# Mutating a minibinder against an Actinoplanes calcium-binding protein

The target is a calcium-binding protein from Actinoplanes.

Target sequence: MFSVNGKKLAAIGIAAAATTAFFASPAQAASAAKAEVVGKNSTVVRFTAAAGQANSLVITVSGRTITLNDKVAIKAGKGCKAVKGDKTKVKCTTARKATGLTVTLGDKNDFVDNNSAIPLTANGGTGDDTVFGGTGKDALSGGDGVDDVQGGNGNDTLRGGRGNDHVEGGPGQDKLYGDAGNDDLIGGDLDGELADSGDTIYGGAGNDFLLGGYGNDSLYGNAGNDNLVGGSGKDKLVGGAGTDTATQ

Starting binder sequence: DIIDEIAVRWLRSHFKRQLGVDLSKVPISTGFKTLGEVIDFFEEEVKDKGLDSRDLEIMKIFLKRFFKFIKR

This is the structural model for those sequences.
Amino acid sequence: MFSVNGKKLAAIGIAAAATTAFFASPAQAASAAKAEVVGKNSTVVRFTAAAGQANSLVITVSGRTITLNDKVAIKAGKGCKAVKGDKTKVKCTTARKATGLTVTLGDKNDFVDNNSAIPLTANGGTGDDTVFGGTGKDALSGGDGVDDVQGGNGNDTLRGGRGNDHVEGGPGQDKLYGDAGNDDLIGGDLDGELADSGDTIYGGAGNDFLLGGYGNDSLYGNAGNDNLVGGSGKDKLVGGAGTDTATQ
Amino acid sequence: DIIDEIAVRWLRSHFKRQLGVDLSKVPISTGFKTLGEVIDFFEEEVKDKGLDSRDLEIMKIFLKRFFKFIKR
Repeated sequence: MFSVNGKKLAAIGIAAAATTAFFASPAQAASAAKAEVVGKNSTVVRFTAAAGQANSLVITVSGRTITLNDKVAIKAGKGCKAVKGDKTKVKCTTARKATGLTVTLGDKNDFVDNNSAIPLTANGGTGDDTVFGGTGKDALSGGDGVDDVQGGNGNDTLRGGRGNDHVEGGPGQDKLYGDAGNDDLIGGDLDGELADSGDTIYGGAGNDFLLGGYGNDSLYGNAGNDNLVGGSGKDKLVGGAGTDTATQ
Repeated sequence: DIIDEIAVRWLRSHFKRQLGVDLSKVPISTGFKTLGEVIDFFEEEVKDKGLDSRDLEIMKIFLKRFFKFIKR
């Protein structure tokens, strides 16, 4: 071991791996996505995506066990365990019946399907994301990009964010916000039944399509040239600024 | 009908974004009678696209929602 090898390169901290680092690309080590049980009562499962990864997350529940199944590896944090032979699947056990799921997806085009009744809070981040809330009371945002945000059953609060988004409330009393961009906003399930409750829909900025569906809906086009369709029931249609079309 | 047009646009977008499959040249019917017909059509359409089993599970989630959409 010559002083040239050890002393000169050891000061940089990369010197011992100088030959390896010399031939290696700059490490863009994406940390793994992480799942963990959080909250004061250990009843919330948090999933945090890693930067630079496209997630394809499906969430199911059996009793107090929440299974997170992704296309990429998931690091098992507190309250969670990796599934043997499958680095993309973890099982989290809550102290009591889970009261919430929190999902943050970061960049890239992501997919989340909450196939459970646990309330979901989700943010797609950047990229063209798909977020399905399931049957709980959900709070979902697409973020930036061309997103699809669907609440499912329950009284949901849904945002497209920036970009040309698709936002669908489903059954229940939903609040839909297109925000910026040219959005498609659908209050009720398109084949919805009698019990669908009234929705409140805000197009935001841009040229939006708003469909109330079943129930007594309130549709606000806001800015831009919007197309408002009330559907069934007694609907309130307010085009707002711009040149709008409103059809009861 | 504009709702069917939205459903087809929605499905094309998801195939491209989440599966990497471009359906722009595929004629997509809104007259499917059963979910089985929808699944059979799209499984044949993607059979040579290199989708793994998880991709196919995701595809079926989209197809179920599409079928519900067109059967409103």

All structures and binding outcomes here are computed, reflecting a model's assessment of the interface rather than any measurement.

## Variant 1: R54->M

What happens when R54->M puts a neutral side chain in the binder's helix 3?

Result: The modelled interface is essentially unchanged, and the starting design stays. Arginine hydrogen-bonds to target N69 and to the backbone of S56 and N69. Methionine gives up these bonds but still lies against target N69, D70 and K71, adding S56. Packing may therefore serve about as well here as arginine's polar contacts.

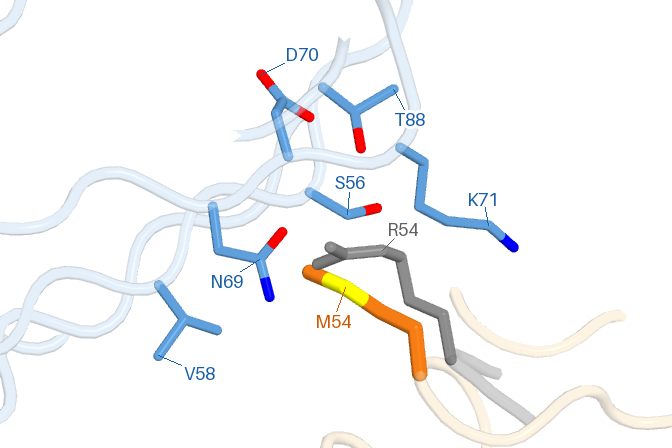
R54->M, with the old side chain gray, the new one orange, and target residues including S56, N69, D70 and K71 blue. Throughout, dashed lines are the polar contacts of just the one model drawn; the text counts only contacts that most of the models share.

## Variant 2: R17->Y and R54->Q

How does the binder fare with R17->Y in helix 1 and R54->Q in helix 3?

Result: The modelled interface deteriorates, and neither mutation is kept. Binder R17 originally rests against target D128 and bonds to the backbone of V146. The variant cannot be placed reliably on the target, so its contacts are unknown. Removing positive charges opposite an acidic surface could matter, but neither mutation can be blamed individually.

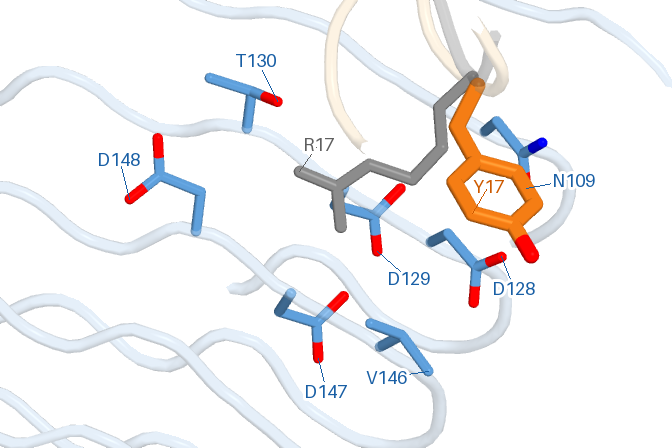
R17->Y, shown with target N109, D128 and V146.

## Variant 3: R17->A

What if R17->A cuts that helix 1 side chain down to a methyl group?

Result: The modelled interface improves, making this the best design so far. Alanine loses the bond to target V146 but still touches D128, and its own backbone hydrogen-bonds to target N109. Elsewhere, binder R65 gains a salt bridge to target E168, while binder H14 loses its bonds to target T130 and D148. A small, helix-favoring residue may let the helix settle more comfortably against the target.

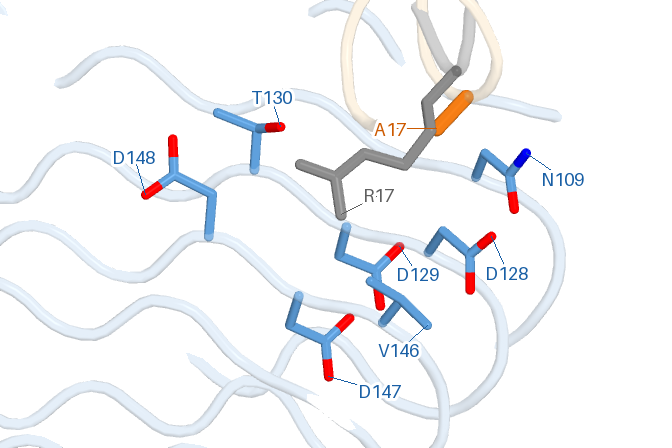
R17->A beside target N109, D128 and V146.

## Variant 4: I6->Y and R65->K

What comes of pairing I6->Y in helix 1 with R65->K in helix 3?

Result: The modelled interface deteriorates sharply, and both mutations are dropped. Tyrosine stays against target D184 but exchanges F209 for I186. Lysine lies on target F132, without arginine's hydrogen bond to Q150 or its salt bridges to E168 and D189. Arginine's broad, charged tip can reach several partners more readily than lysine's amine, although either mutation could account for the decline.

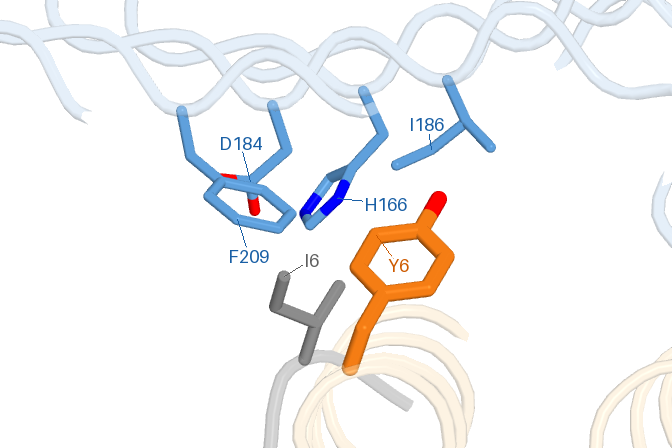
I6->Y among target D184, I186 and F209.

## Variant 5: R54->H

How does a compact ring do in helix 3, introduced by R54->H?

Result: The modelled interface deteriorates, so R54 stays. Histidine keeps contact with target D70 and K71 and adds a bond to the S56 side chain, but loses those to N69 and the D70 backbone. Farther away, binder R65 loses its salt bridge to target E168, while binder H14 regains its bonds. With gains and losses so scattered, no single cause stands out.

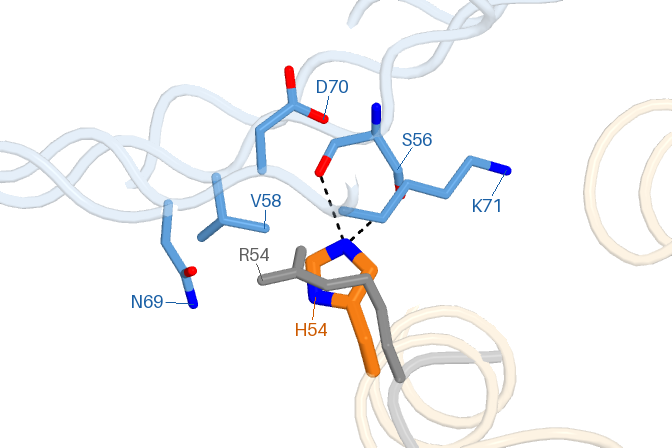
R54->H with target S56, N69, D70 and K71.

## Variant 6: Q18->T

What does Q18->T do by shortening a polar side chain in helix 1?

Result: It makes the modelled interface deteriorate, and Q18 is retained. Glutamine hydrogen-bonds to target T130 and to the backbone of D110 and D128, whereas threonine only leans on target F111. Glutamine's amide can both donate and accept hydrogen bonds at the end of a flexible arm, and threonine is probably too short to reach the same partners.

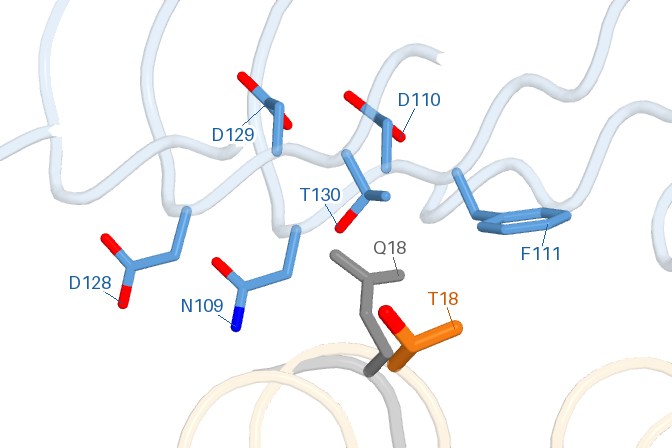
Q18->T near target D110, F111, D128 and T130.

## Variant 7: S13->D and F62->W

Where do S13->D in helix 1 and F62->W in helix 3 take the design?

Result: The modelled interface holds about level, and the pair is not adopted. Aspartate, like serine, only grazes target V146. Binder F62 has little contact with target F111 and T130, while tryptophan settles against D148. Meanwhile, binder W10 leaves target D148 and bonds to H166 and D184, suggesting that contacts are rearranged without a net benefit.

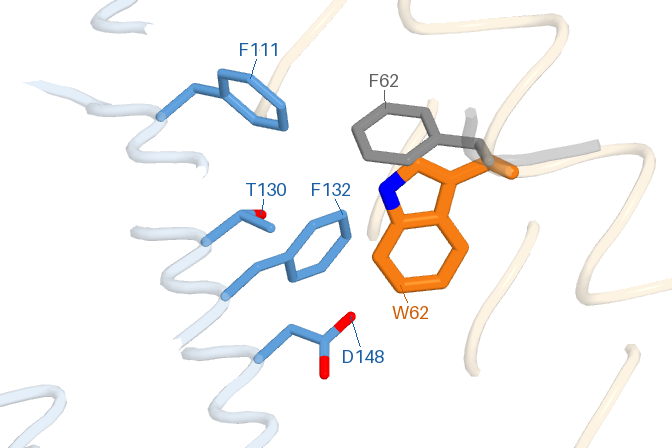
F62->W alongside target F111, T130, F132 and D148.

## Variant 8: W10->T

What follows when W10->T replaces a large aromatic residue in helix 1 with a small polar one?

Result: The modelled interface improves, and T10 is carried forward. Tryptophan bonds to target D148 and presses against D148 and H166, which threonine hardly reaches. However, binder H14 now bonds to target D148, and binder A17 and F69 gain contact with target N109 and E168, respectively. Removing bulk may let other residues fit better, even when the bulky residue has contacts of its own.

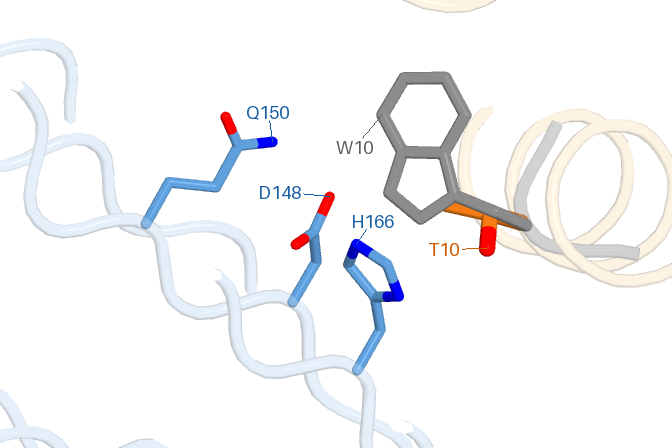
W10->T opposite target D148, Q150 and H166.

## Variant 9: R72->Y

What is the effect of R72->Y in the loop that ends the binder?

Result: There is no appreciable change in the modelled interface, so R72 remains. Both side chains touch target L190, and tyrosine also reaches L211. An aromatic ring suits these leucines chemically, but extra contact at a potentially mobile chain end may be worth little.

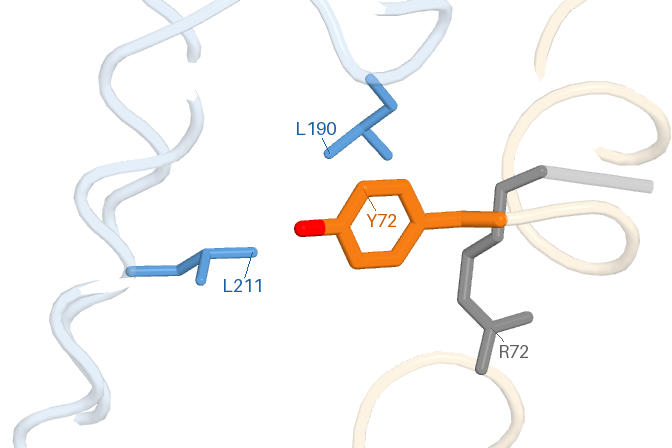
R72->Y next to target L190 and L211.

## Variant 10: A17->K

How does the design respond when A17->K returns a long, positive side chain to helix 1?

Result: The modelled interface deteriorates, and alanine keeps its place. Lysine still touches target N109 and D128 and adds bonds to T130 and the backbone of D129 and V146. But the binder's backbone bond to target N109 disappears, as does contact between binder K68 and target D191. Since alanine outperforms both arginine and lysine, small size seems more useful here than positive charge.

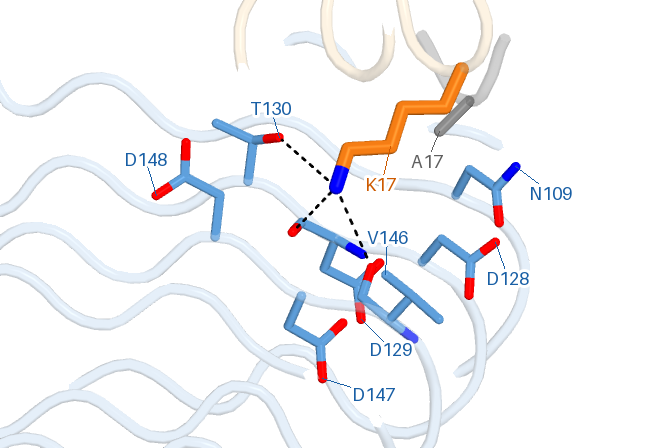
A17->K with target N109, D128, D129, T130 and V146.

## Variant 11: R54->K

What if R54->K changes the shape of this helix 3 residue while keeping its charge?

Result: The modelled interface stays much the same, and the mutation is set aside. Arginine bonds to the backbone of target S56 and N69, whereas lysine bonds to N69, T88 and the D70 backbone. Binder D55 also gains a salt bridge to target K71. As with methionine, a long, flexible replacement appears to find a comparable arrangement.

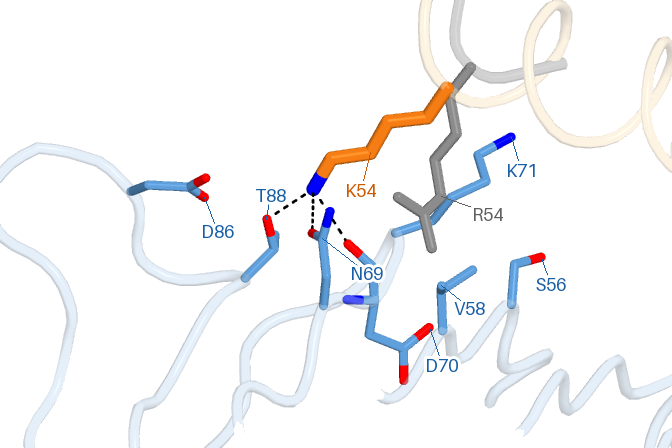
R54->K among target S56, N69, D70, K71 and T88.

## Variant 12: S13->Q and R54->H

What happens when S13->Q in helix 1 accompanies R54->H in helix 3?

Result: Together they improve the modelled interface, and both enter the best design so far. Where serine only brushes target V146, the longer glutamine rests on it and bonds to D128. Histidine bonds to the side chain and backbone of target S56 and lies against N69, D70 and K71, while binder D55 forms a salt bridge with target K71. The earlier setback with R54->H alone points toward Q13, but the binder has since acquired T10, so the credit remains uncertain.

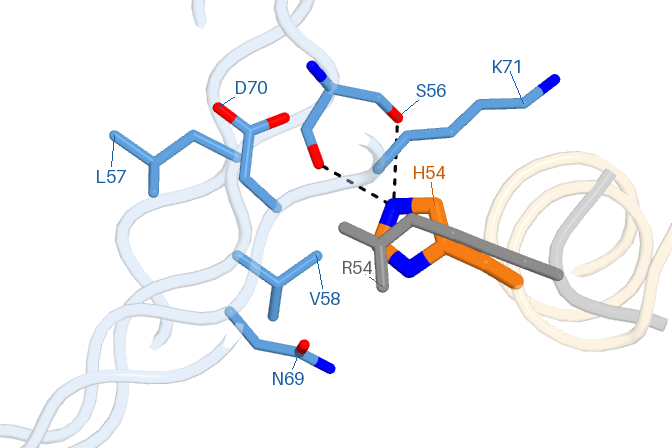
R54->H beside target S56, N69, D70 and K71.

## Variant 13: I58->F

How does a larger hydrophobic residue fare in helix 3, with I58->F?

Result: The modelled interface deteriorates, leaving I58 in place. Isoleucine touches target F111, and phenylalanine extends that contact to target S56 and V58. In helix 1, however, binder H14 shifts from target D148 toward F111 and T130, and binder Q18 loses its bond to target T130. The ring may gain its packing at the expense of the neighboring helix's polar contacts.

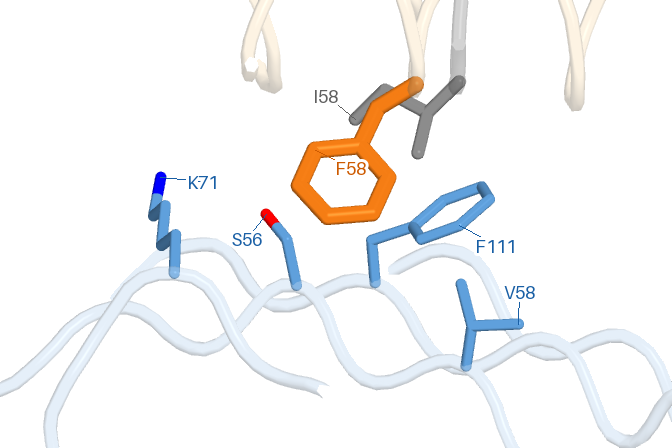
Binder I58->F facing target S56, V58, K71 and F111.

## Variant 14: Q13->M

What does Q13->M do by exchanging an amide in helix 1 for a nonpolar group?

Result: The modelled interface is about as good as before, and Q13 stays. Methionine loses glutamine's hydrogen bond to target D128 and merely skims V146 and its surroundings. That bond therefore seems dispensable, which cautions against using it to explain variant 12.

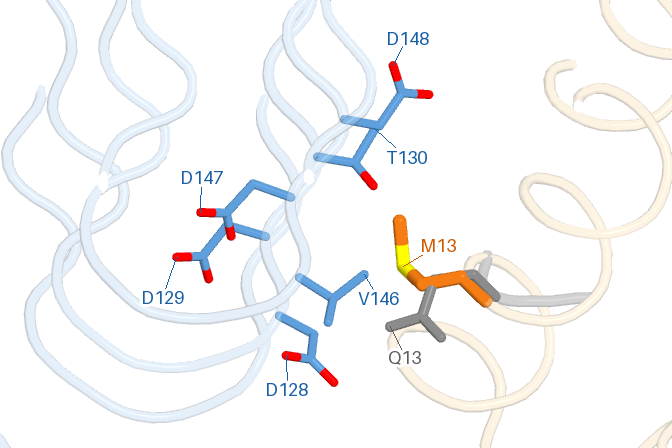
Q13->M near target D128, V146 and D148.

## Variant 15: I3->L

What comes of I3->L, which moves a side-chain branch near the start of helix 1?

Result: The modelled interface improves, and L3 is kept. Leucine preserves isoleucine's contact with target F209 and also reaches L211, so its shape probably fits this hydrophobic patch better. Farther along the helix, binder A17 and Q18 gain packing against target D110 and D128, with A17 meeting D128 and Q18 meeting D110.

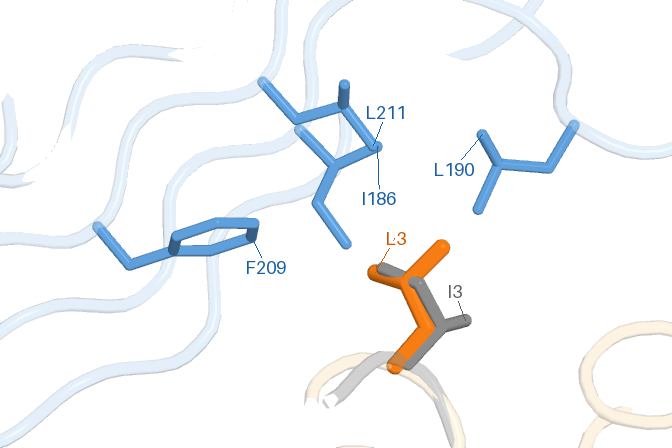
I3->L with target I186, L190, F209 and L211.

## Variant 16: D55->A and F69->L

How do two smaller residues in helix 3, from D55->A and F69->L, affect the design?

Result: The modelled interface deteriorates, and neither is carried forward. Alanine cannot form aspartate's salt bridge to target K71 and makes no lasting contact. Leucine keeps phenylalanine's contact with target L190 but loses I186. Either loss could matter, and this variant cannot separate them.

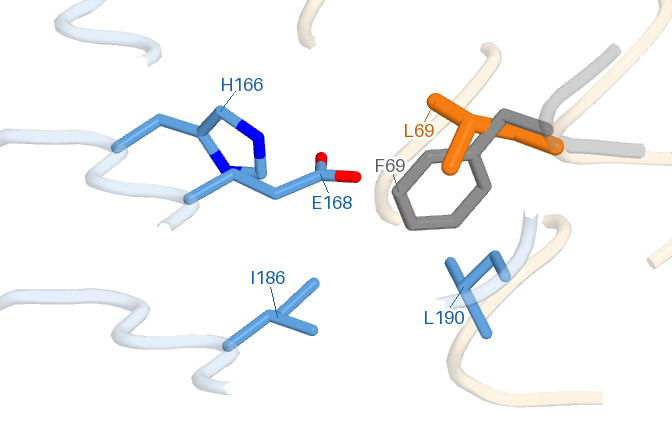
Binder F69->L opposite target H166, E168, I186 and L190.

## Variant 17: Q18->Y

What if Q18->Y places a hydroxyl-bearing ring in helix 1?

Result: The modelled interface deteriorates greatly, so Q18 remains. Tyrosine retains bonds to target T130 and the backbone of D110 and D128, adds others to the D129 and T130 backbone, and packs more widely. Binder A17 loses its contact with target D128, but the contacts do not explain so large a decline. A rigid ring may simply be hard to accommodate where glutamine fits.

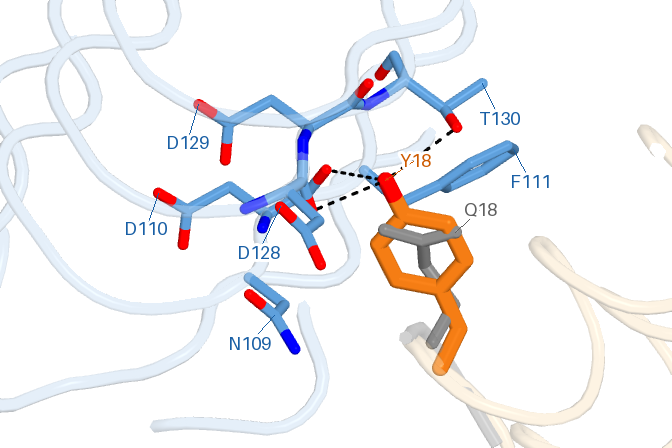
Q18->Y among target N109, D110, F111, D128, D129 and T130.

## Variant 18: H14->N and I58->V

What happens with H14->N in helix 1 and I58->V in helix 3?

Result: The modelled interface improves, and both mutations are adopted. Histidine lies against target T130 and D148 but bonds only to D148, while asparagine's compact amide bonds to both. Valine maintains isoleucine's contact with target F111 using less bulk. Binder T10 and F69 also gain contact with target H166 and E168, respectively. The smaller residues may help both helices settle, though their separate contributions are unknown.

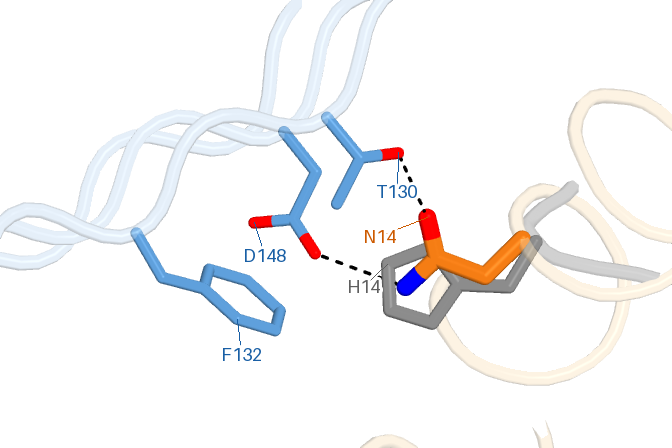
H14->N beside target T130, F132 and D148.

## The resulting design

Variant 18 is the best overall, carrying I3->L, W10->T, S13->Q, H14->N, R17->A, R54->H and I58->V. Its interface is confidently predicted and is far better in the model than that of the start.

Final binder sequence: DILDEIAVRTLRQNFKAQLGVDLSKVPISTGFKTLGEVIDFFEEEVKDKGLDSHDLEVMKIFLKRFFKFIKR

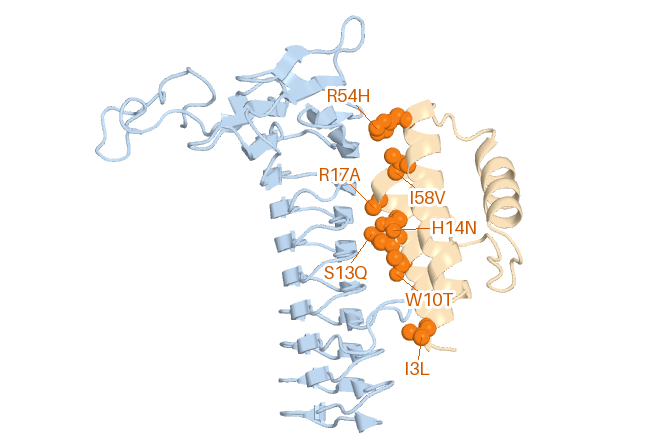
The whole final complex, with the target pale blue, the binder pale orange, and side chains that differ from the start as orange spheres.

## What this target wants from a binder

The predictions favor hydrophobic residues at the start of binder helix 1, where I2, L3 and I6 cover target F209 and leucine also reaches L211. Binder R9 pairs with target D184. Farther along, they favor small residues at binder positions 10 and 17 and glutamine at 18, which bonds to target T130 and the nearby backbone. Binder N14 links target T130 and D148, though it is tested only alongside binder V58.

In helix 3, the favored design sets hydrophobic V58, I61 and F62 against the target's F111 and F132 patch, and F69 against target I186 and L190. Around them, binder D55 and K68 pair with target K71 and D191, respectively, and binder R65 bonds to target Q150. Binder positions 13, 54 and 72 tolerate some variety, although the outcome with H54 depends on the rest of the sequence.

The predictions disfavor long or bulky residues at binder positions 10 and 17, phenylalanine at 58, and threonine or tyrosine at 18. They also disfavor I6->Y with R65->K, and D55->A with F69->L. On this surface, a modest side chain that leaves its neighbors well placed often does better in the model than a larger one with more contacts.